# Shaping an antibody Fv against a Kazal-like domain

An arginine on a target loop meets both antibody chains at this site, offering a positive charge to pair with and a long side chain to lie against. The target is a Kazal-like domain-containing protein from Neopterygii.

Target sequence: MWNFTQLTFVLLSVAVLARGASLPDGTTEADCSQYSMPMCPRNYEPVCGSDGTSYSNECMLCFENMEQKSDVHIRRKGEC

Starting design: VH: QITLKESGPTLVKPTQTLTLTCTFSGFSSSTSLISASWIRQPPGKALEWLASINWENEKYYNPSLKSRLTVTKDTSKNQVVLTMTNMDPVDTATYYCAREVWYFFRSWGQGTLVTVSS VL: DIQMTQSPSSLSTSVGDRVTITCRASQDIGIFVAWYQQKPGKAPKLLIYDARTLVSGVASRFSGSGSGTDFTFTISSLQPEDVATYFCQQTYDTRATFGQGTKLEIK

Backbone model:
């Protein structure tokens, strides 16, 4: 029988591993916590969103999620 | 979500000073204070950027008009104000305020036509 | 100043046709171009930024492409509600400059 400390450690470990994790549909969540929104670098490292949109970089996908209150995930690196 | 509305006079005489106010509403997040810009469009002509003020209160002006323009922001009233001195009939245009993100204009007010004539 | 040269200045075509509008920048601006739609008596509406990123809620028949100096805006199948003037804008620096516009009409 697990004690409260063991359950808390497992829950914290799962939460840490959820960043950038693959989702059941084969997409991944963007790691938006690394950016200071709304500030994004203007570099070109495209990602293909689960909405079928090509974003100029991960930060811009994160910005649009924040702006539109949406939950677009990364389908793959590169343009769609 | 965020809406913008221009207000001010619609008729101005030559040499007078134009003052336009842009009022923001519909803030849904603490990050909604990005930047505000003023753009004008003479009837049937291209858009012309006039001035911007960002969330850090830095101000940028169209160099050809800089001596005539002042932009200010009052965050307590959710307002941005444009002042343009020495108006001339060639300044007749629709004046827009817009929310600027990364130098593009994501949200626009409806615009206000300002006619400059005797 | 970065100049944006847009062509054609006007275009008249049929519902269902593919529409192509181009902009050329006077210098290399990377991907930093935006496209706007403006209907008569209305404010411009942002459709595309960073050359090809479609704003949420904009119809998928709109697309953009290009980099450097040459940029293209495409409507894959023209609809009656797409009658408007379309503008490109360089988003490379603070001194926003716009193309002169393309007036799109239906025959």
């Amino acid at each position: 029988m697990w004690n409260f400390t063991q359950l808390t450690f497992v829950l914290l470990s799962v939460a840490v591993l959820a960043r950038g994790a693959s989702l059941p549909d084969g997409t991944t969540e963007a790691d938006c916590s690394q950016y200071s929104m709304p500030m994004c670098p203007r570099n070109y490292e495209p990602v293909c969103g689960s909405d079928g949109t090509s974003y100029s970089n991960e930060c811009m996908l994160c910005f649009e999620n924040m702006e539109q209150k949406s939950d677009v995930h990364i389908r793959r690196k590169g343009e769609c | 979500q965020i809406t913008l509305k221009e207000s001010g006079p619609t008729l101005v005489k030559p040499t007078q000073t134009l003052t336009l106010t842009c009022t923001f509403s519909g803030f849904s997040s603490s990050t909604s204070l990005i930047s505000a810009s003023w753009i004008r469009q003479p009837p049937g002509k291209a858009l012309e950027w006039l001035a911007s003020i960002n969330w850090e209160n830095e101000k940028y002006y169209n160099p050809s008009l800089k001596s005539r323009l002042t932009v200010t922001k009052d965050t307590s009233k959710n307002q941005v104000v444009l002042t343009m001195t020495n108006m001339d009939p060639v300044d007749t245009a629709t004046y827009y305020c817009a929310r600027e993100v990364w130098y593009f204009f994501r949200s626009w007010g409806q615009g206000t036509l300002v006619t400059v004539s005797s | 100043d970065i100049q944006m040269t847009q062509s054609p200045s006007s275009l008249s075509t049929s519902v269902g046709d593919r529409v192509t509008i181009t902009c050329r920048a006077s210098q290399d601006i990377g991907i930093f171009v935006a496209w706007y739609q403006q209907k008569p008596g209305k404010a411009p509406k942002l459709l595309i930024y960073d050359a090809r990123t479609l704003v949420s809620g904009v119809a998928s028949r709109f697309s953009g492409s290009g980099s450097g100096t040459d940029f293209t805006f495409t409507i894959s199948s023209l609809q009656p509600e797409d009658v408007a003037t379309y503008f490109c804008q360089q988003t490379y620096d603070t001194r926003a400059t716009f193309g002169q516009g393309t007036k799109l009409e239906i025959k």

All structures and changes in binding here come from computation, not measurement. Binder residues carry HC (heavy chain) or LC (light chain), unprefixed residues are the target's, and numbering is sequential along each chain.

## 1. LC T53->F

LC T53, in CDR-L2, hydrogen-bonds to the backbone of S54. If LC T53->F were made, would you expect a stronger or weaker binder?

Much stronger, by prediction, and this becomes the running best. The pose shifts, and the ring lies against Y44, S54, Y55, S56 and E79, while HC gains contacts with P38, E67 and Q68. Broad aromatic packing probably outweighs the lost hydrogen bond.

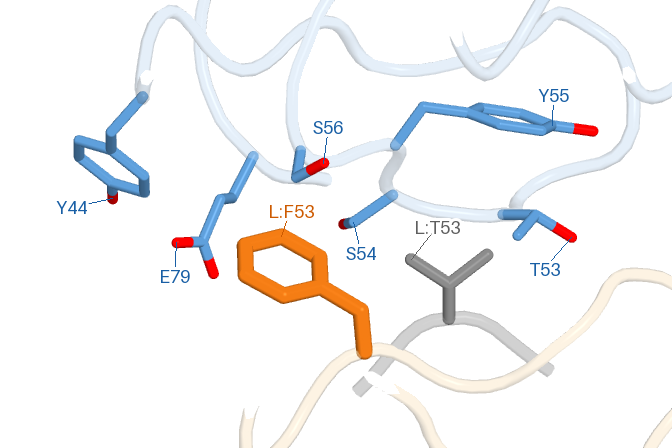
LC T53->F beside Y44, S54, Y55, S56 and E79, with the old side chain gray, the new one orange and target residues blue. The close-ups each come from a single predicted structure, whose polar contacts are dashed; a bond that most other predictions lack is treated as absent in the text.

## 2. HC R106->A

HC R106, in CDR-H3, rests against F63 and forms a salt bridge with E64. Does binding survive HC R106->A intact?

No, predicted binding weakens greatly. Alanine still touches F63 but loses E64, and HC L33 leaves P38. The missing charge pair on the target's helix is the likely cost.

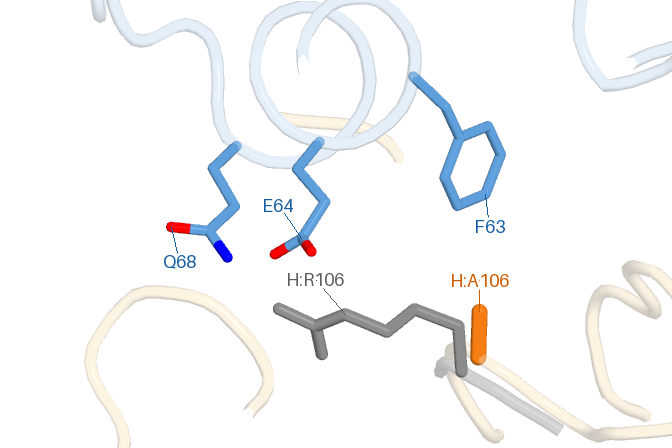
HC R106->A with F63, E64 and Q68.

## 3. LC F53->S

LC F53 covers Y44, S54, Y55, S56 and E79. Is LC F53->S harmful or helpful to the complex?

Very harmful, in the prediction. No reliable pose emerges, so the new contacts cannot be read, but serine is presumably too small and polar to replace the ring.

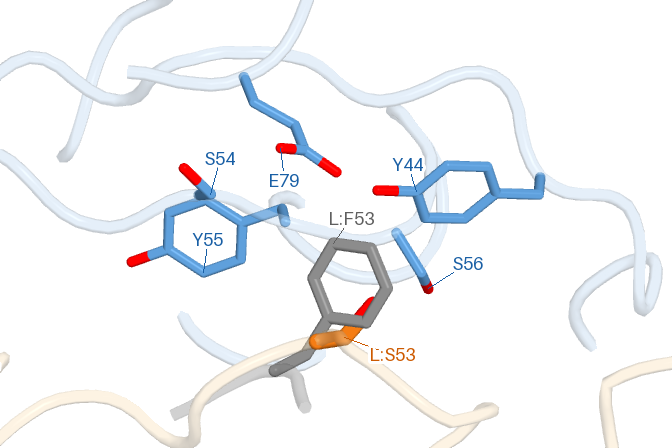
LC F53->S with Y44, S54, Y55, S56 and E79.

## 4. HC V101->F

HC V101, in CDR-H3, sits against M60 and F63. What is the predicted effect of HC V101->F on binding?

Positive, and the mutation is kept. Phenylalanine retains both contacts and reaches P38 and C40, apparently filling more of the hydrophobic space between the target's helix and loop.

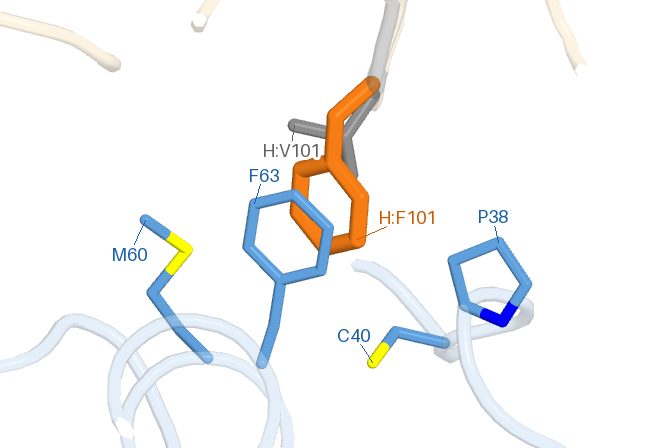
HC V101->F with P38, C40, M60 and F63.

## 5. HC F101->Q, LC Y49->F, LC V55->L, LC T91->I

HC F101 spans P38, C40, M60 and F63. Framework residue LC Y49 hydrogen-bonds to the S56 backbone, LC V55 grazes E64, and LC T91, in CDR-L3, hydrogen-bonds to R42. Would these mutations give a stronger or weaker binder?

Far weaker, as modelled. HC Q101 keeps only M60, LC F49 and LC I91 lose the hydrogen bonds, and LC L55 still grazes E64. Lost packing and lost polar contacts may both matter; this round cannot separate them.

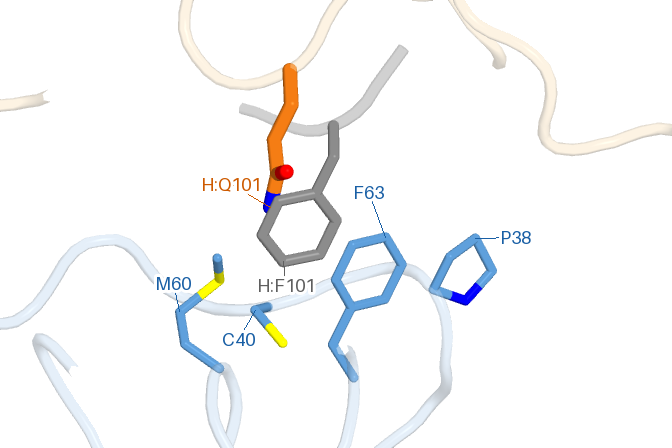
HC F101->Q with P38, C40, M60 and F63.

## 6. HC Y103->F

HC Y103, in CDR-H3, only brushes R42. Does binding survive HC Y103->F intact?

Yes, predicted binding is about the same. Phenylalanine brushes R42 too, suggesting that the hydroxyl does little. The running best keeps tyrosine.

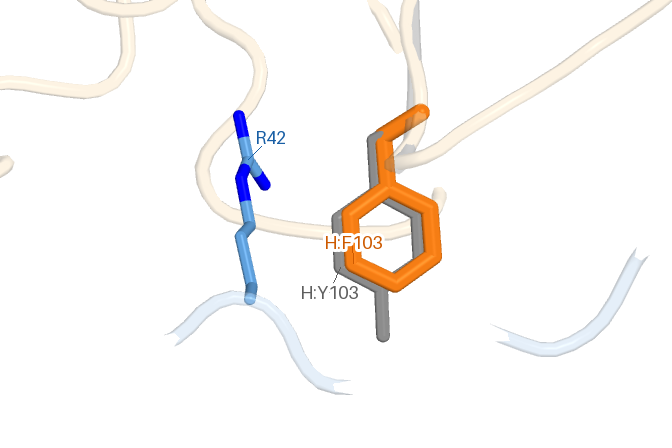
HC Y103->F beside R42.

## 7. HC S30->P, LC G30->D, LC R52->K, LC T94->P

LC R52, in CDR-L2, hydrogen-bonds to Y44 and pairs with E79. The other three are loop residues with no lasting target contact. Is this set harmful or helpful?

Helpful, by prediction, and all four mutations enter the running best. LC K52 preserves both interactions and also packs against Y44. Elsewhere, LC I31 meets Y44, LC F53 reaches P46, and HC S28 hydrogen-bonds to the M66 backbone. Lysine may fit better, or the prolines may stiffen their loops, but no single mutation can be credited.

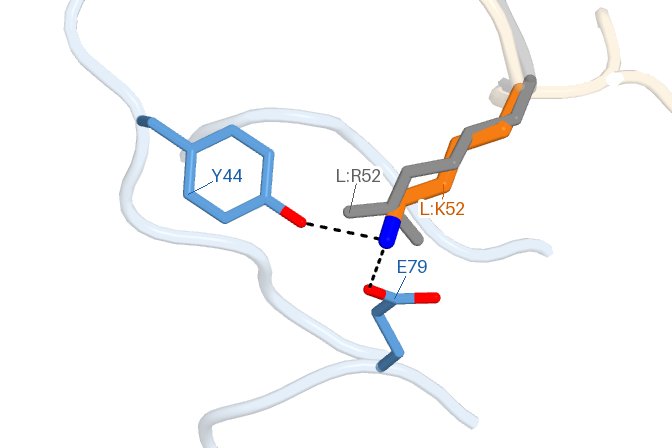
LC R52->K with Y44 and E79.

## 8. HC W102->E

HC W102, in CDR-H3, lies against C40, P41, R42, N57 and M60, with hydrogen bonds to C40 and R42. What is the effect of HC W102->E on binding?

Strongly negative, as computed. Glutamate keeps the hydrogen bonds and adds a salt bridge to R42, but packs against R42 alone. The new charge pair seemingly cannot repay the loss of the indole's broad surface.

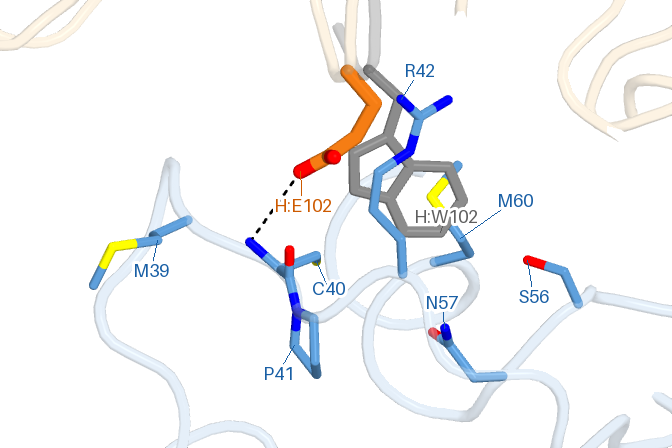
HC W102->E with C40, P41, R42, N57 and M60.

## 9. HC R99->I

HC R99, in CDR-H3, leans on F63 and forms a salt bridge with E67. If HC R99->I were made, would the binder be stronger or weaker?

Weaker, by prediction. Isoleucine, short and uncharged, makes no persistent target contact. HC R106 and HC S107 pick up contacts with E67, which may cushion the loss of the salt bridge.

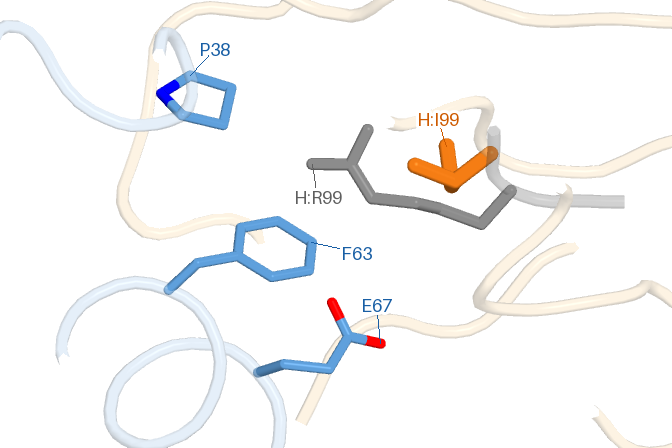
HC R99->I with P38, F63 and E67.

## 10. HC F27->L, HC S28->G, HC R99->G, LC Y49->L

In CDR-H1, HC F27 touches E67 and HC S28 hydrogen-bonds to M66. HC R99 engages F63 and E67, while LC Y49 meets S56 and M60. Does binding survive these mutations intact?

No, it is predicted to weaken sharply. All three HC positions lose their contacts, and LC L49 retains only M60. A looser hold on the helix plausibly contributes, though each mutation's share is unknown.

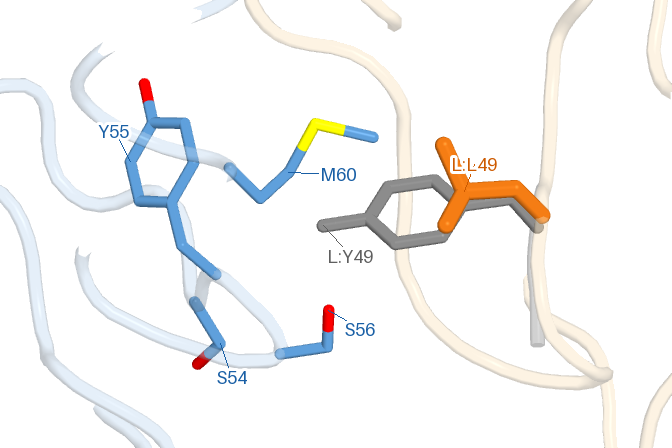
LC Y49->L with S54, Y55, S56 and M60.

## 11. HC W102->P, HC F105->L, HC R106->K, LC T91->S

HC W102 covers C40 through R42, plus N57 and M60, while HC F105 has no regular target partner. HC R106 pairs with E64, and LC T91 hydrogen-bonds to R42. Is the combination harmful or helpful?

Very harmful, in the model. HC P102 merely grazes R42, and LC D50 loses its salt bridge to that arginine. HC K106 still pairs with E64, LC S91 keeps only its backbone bond to R42, and HC L105 gains nothing. Losing tryptophan is the likeliest cause, though it is not isolated here.

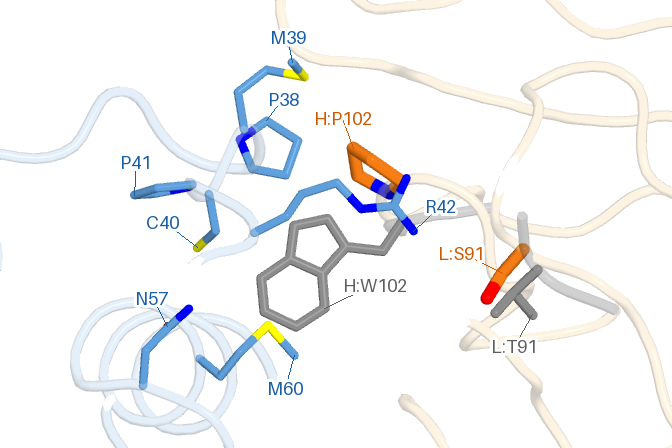
HC W102->P and LC T91->S with C40, P41, R42, N57 and M60.

## 12. HC W55->H, HC F101->V, HC W102->P, LC F53->T

HC W55, in CDR-H2, touches M39. HC F101 and HC W102 both reach C40 and M60, and LC F53 covers the patch around Y44 and Y55. What is the effect of replacing all four?

Strongly negative for predicted binding. HC H55 keeps M39, but HC V101 loses C40, HC P102 meets only M39 and R42, and LC T53 just skims its patch. The losses of aromatic surface probably add up.

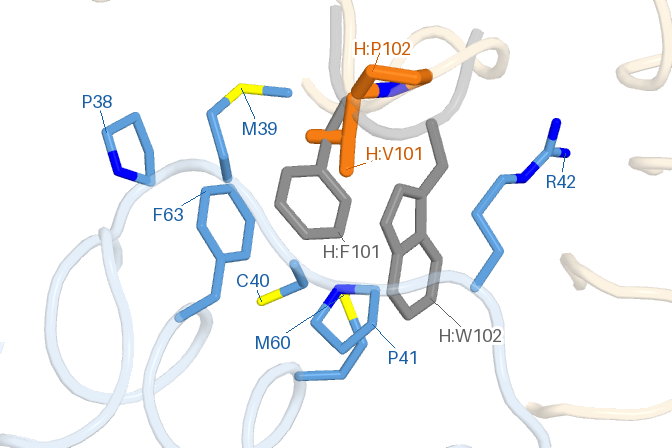
HC W102->P and HC F101->V with M39, C40, R42, M60 and F63.

## 13. LC F53->A

LC F53 contacts Y44, P46, S54, Y55, S56 and E79. Would LC F53->A make a stronger or weaker binder?

Weaker, as computed. Alanine holds none of these contacts, again suggesting that the patch needs a large side chain. The contacts do not explain why the drop is milder than with serine, which is tested on an earlier running best.

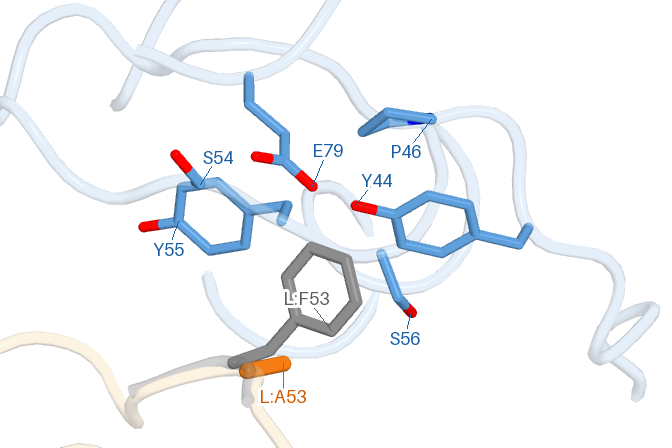
LC F53->A with Y44, P46, S54, Y55, S56 and E79.

## 14. HC F101->Y

HC F101 now rests on C40, M60 and F63. Does binding survive HC F101->Y intact?

Yes, predicted binding is comparable, and the running best keeps phenylalanine. Tyrosine packs against P38, M60 and F63 and hydrogen-bonds to the backbones of P38 and C40. Those bonds may be offset by the cost of burying a hydroxyl, or by HC W102 leaving N57 and LC F53 leaving E79.

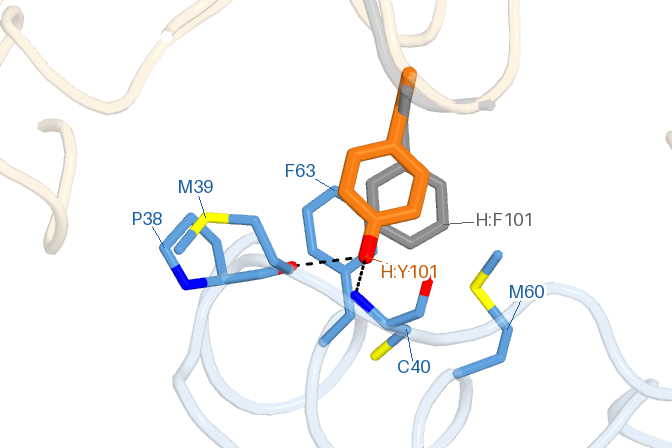
HC F101->Y with P38, C40, M60 and F63.

## 15. HC S29->L

HC S29, in CDR-H1, scarcely reaches P38 and M66. Is HC S29->L harmful or helpful?

Neither; the prediction is roughly neutral, and serine stays. Leucine settles against M37, P38 and M66. HC W55 also gains P38, while HC L33 loses it, so packing may be redistributed more than improved.

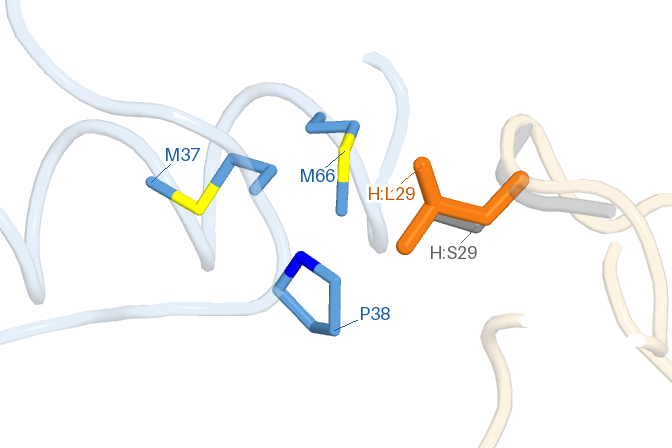
HC S29->L with M37, P38 and M66.

## 16. HC W55->H, HC E56->N, HC F101->V, HC W102->Q

HC W55 touches M39, while neighboring HC E56 has no stable target contact. HC F101 meets C40, M60 and F63, and HC W102 spans C40 through R42, N57 and M60. What is the predicted effect of these mutations?

Negative. HC H55 keeps M39, HC N56 stays unengaged, and HC V101 touches only F63. HC Q102 hydrogen-bonds to P41 and R42 and packs against R42 and M60. Glutamine may partly stand in for tryptophan, which would fit a smaller loss than in rounds with glutamate or proline, but the accompanying mutations blur the comparison.

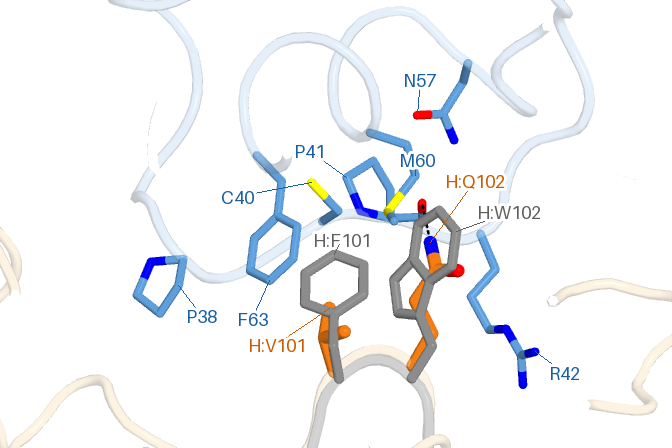
HC W102->Q and HC F101->V with C40, P41, R42, M60 and F63.

## What this target wants

The best design overall comes from round 7 and is predicted to bind far better than the start, with a confidently modelled interface. It carries HC S30->P, HC V101->F, LC G30->D, LC R52->K, LC T53->F and LC T94->P.

Final design: VH: QITLKESGPTLVKPTQTLTLTCTFSGFSSPTSLISASWIRQPPGKALEWLASINWENEKYYNPSLKSRLTVTKDTSKNQVVLTMTNMDPVDTATYYCAREFWYFFRSWGQGTLVTVSS VL: DIQMTQSPSSLSTSVGDRVTITCRASQDIDIFVAWYQQKPGKAPKLLIYDAKFLVSGVASRFSGSGSGTDFTFTISSLQPEDVATYFCQQTYDPRATFGQGTKLEIK

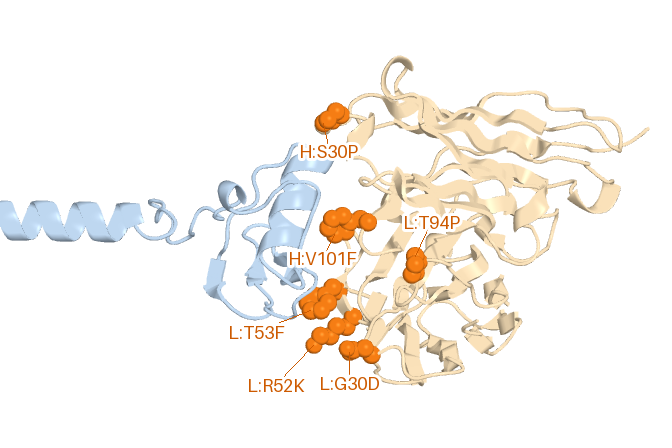
The final complex, with the target pale blue, the binder pale orange and side chains that differ from the start as orange spheres.

The predictions favor three aromatic anchors: phenylalanine at LC 53 against Y44 and Y55, phenylalanine or tyrosine at HC 101 against M60 and F63, and tryptophan at HC 102 along C40 through R42. They also favor positive charges facing the helix, with HC R99 pairing with E67 and HC R106 with E64.

Supporting polar contacts join LC Y49 to S56, LC D50 and LC T91 to R42, and LC K52 to Y44 and E79, though none is tested alone. The predictions argue against shrinking the anchors, removing the charges opposite the helix, or trading the tryptophan's packing for a salt bridge. Extra contacts alone, as at HC 29, need not improve predicted binding.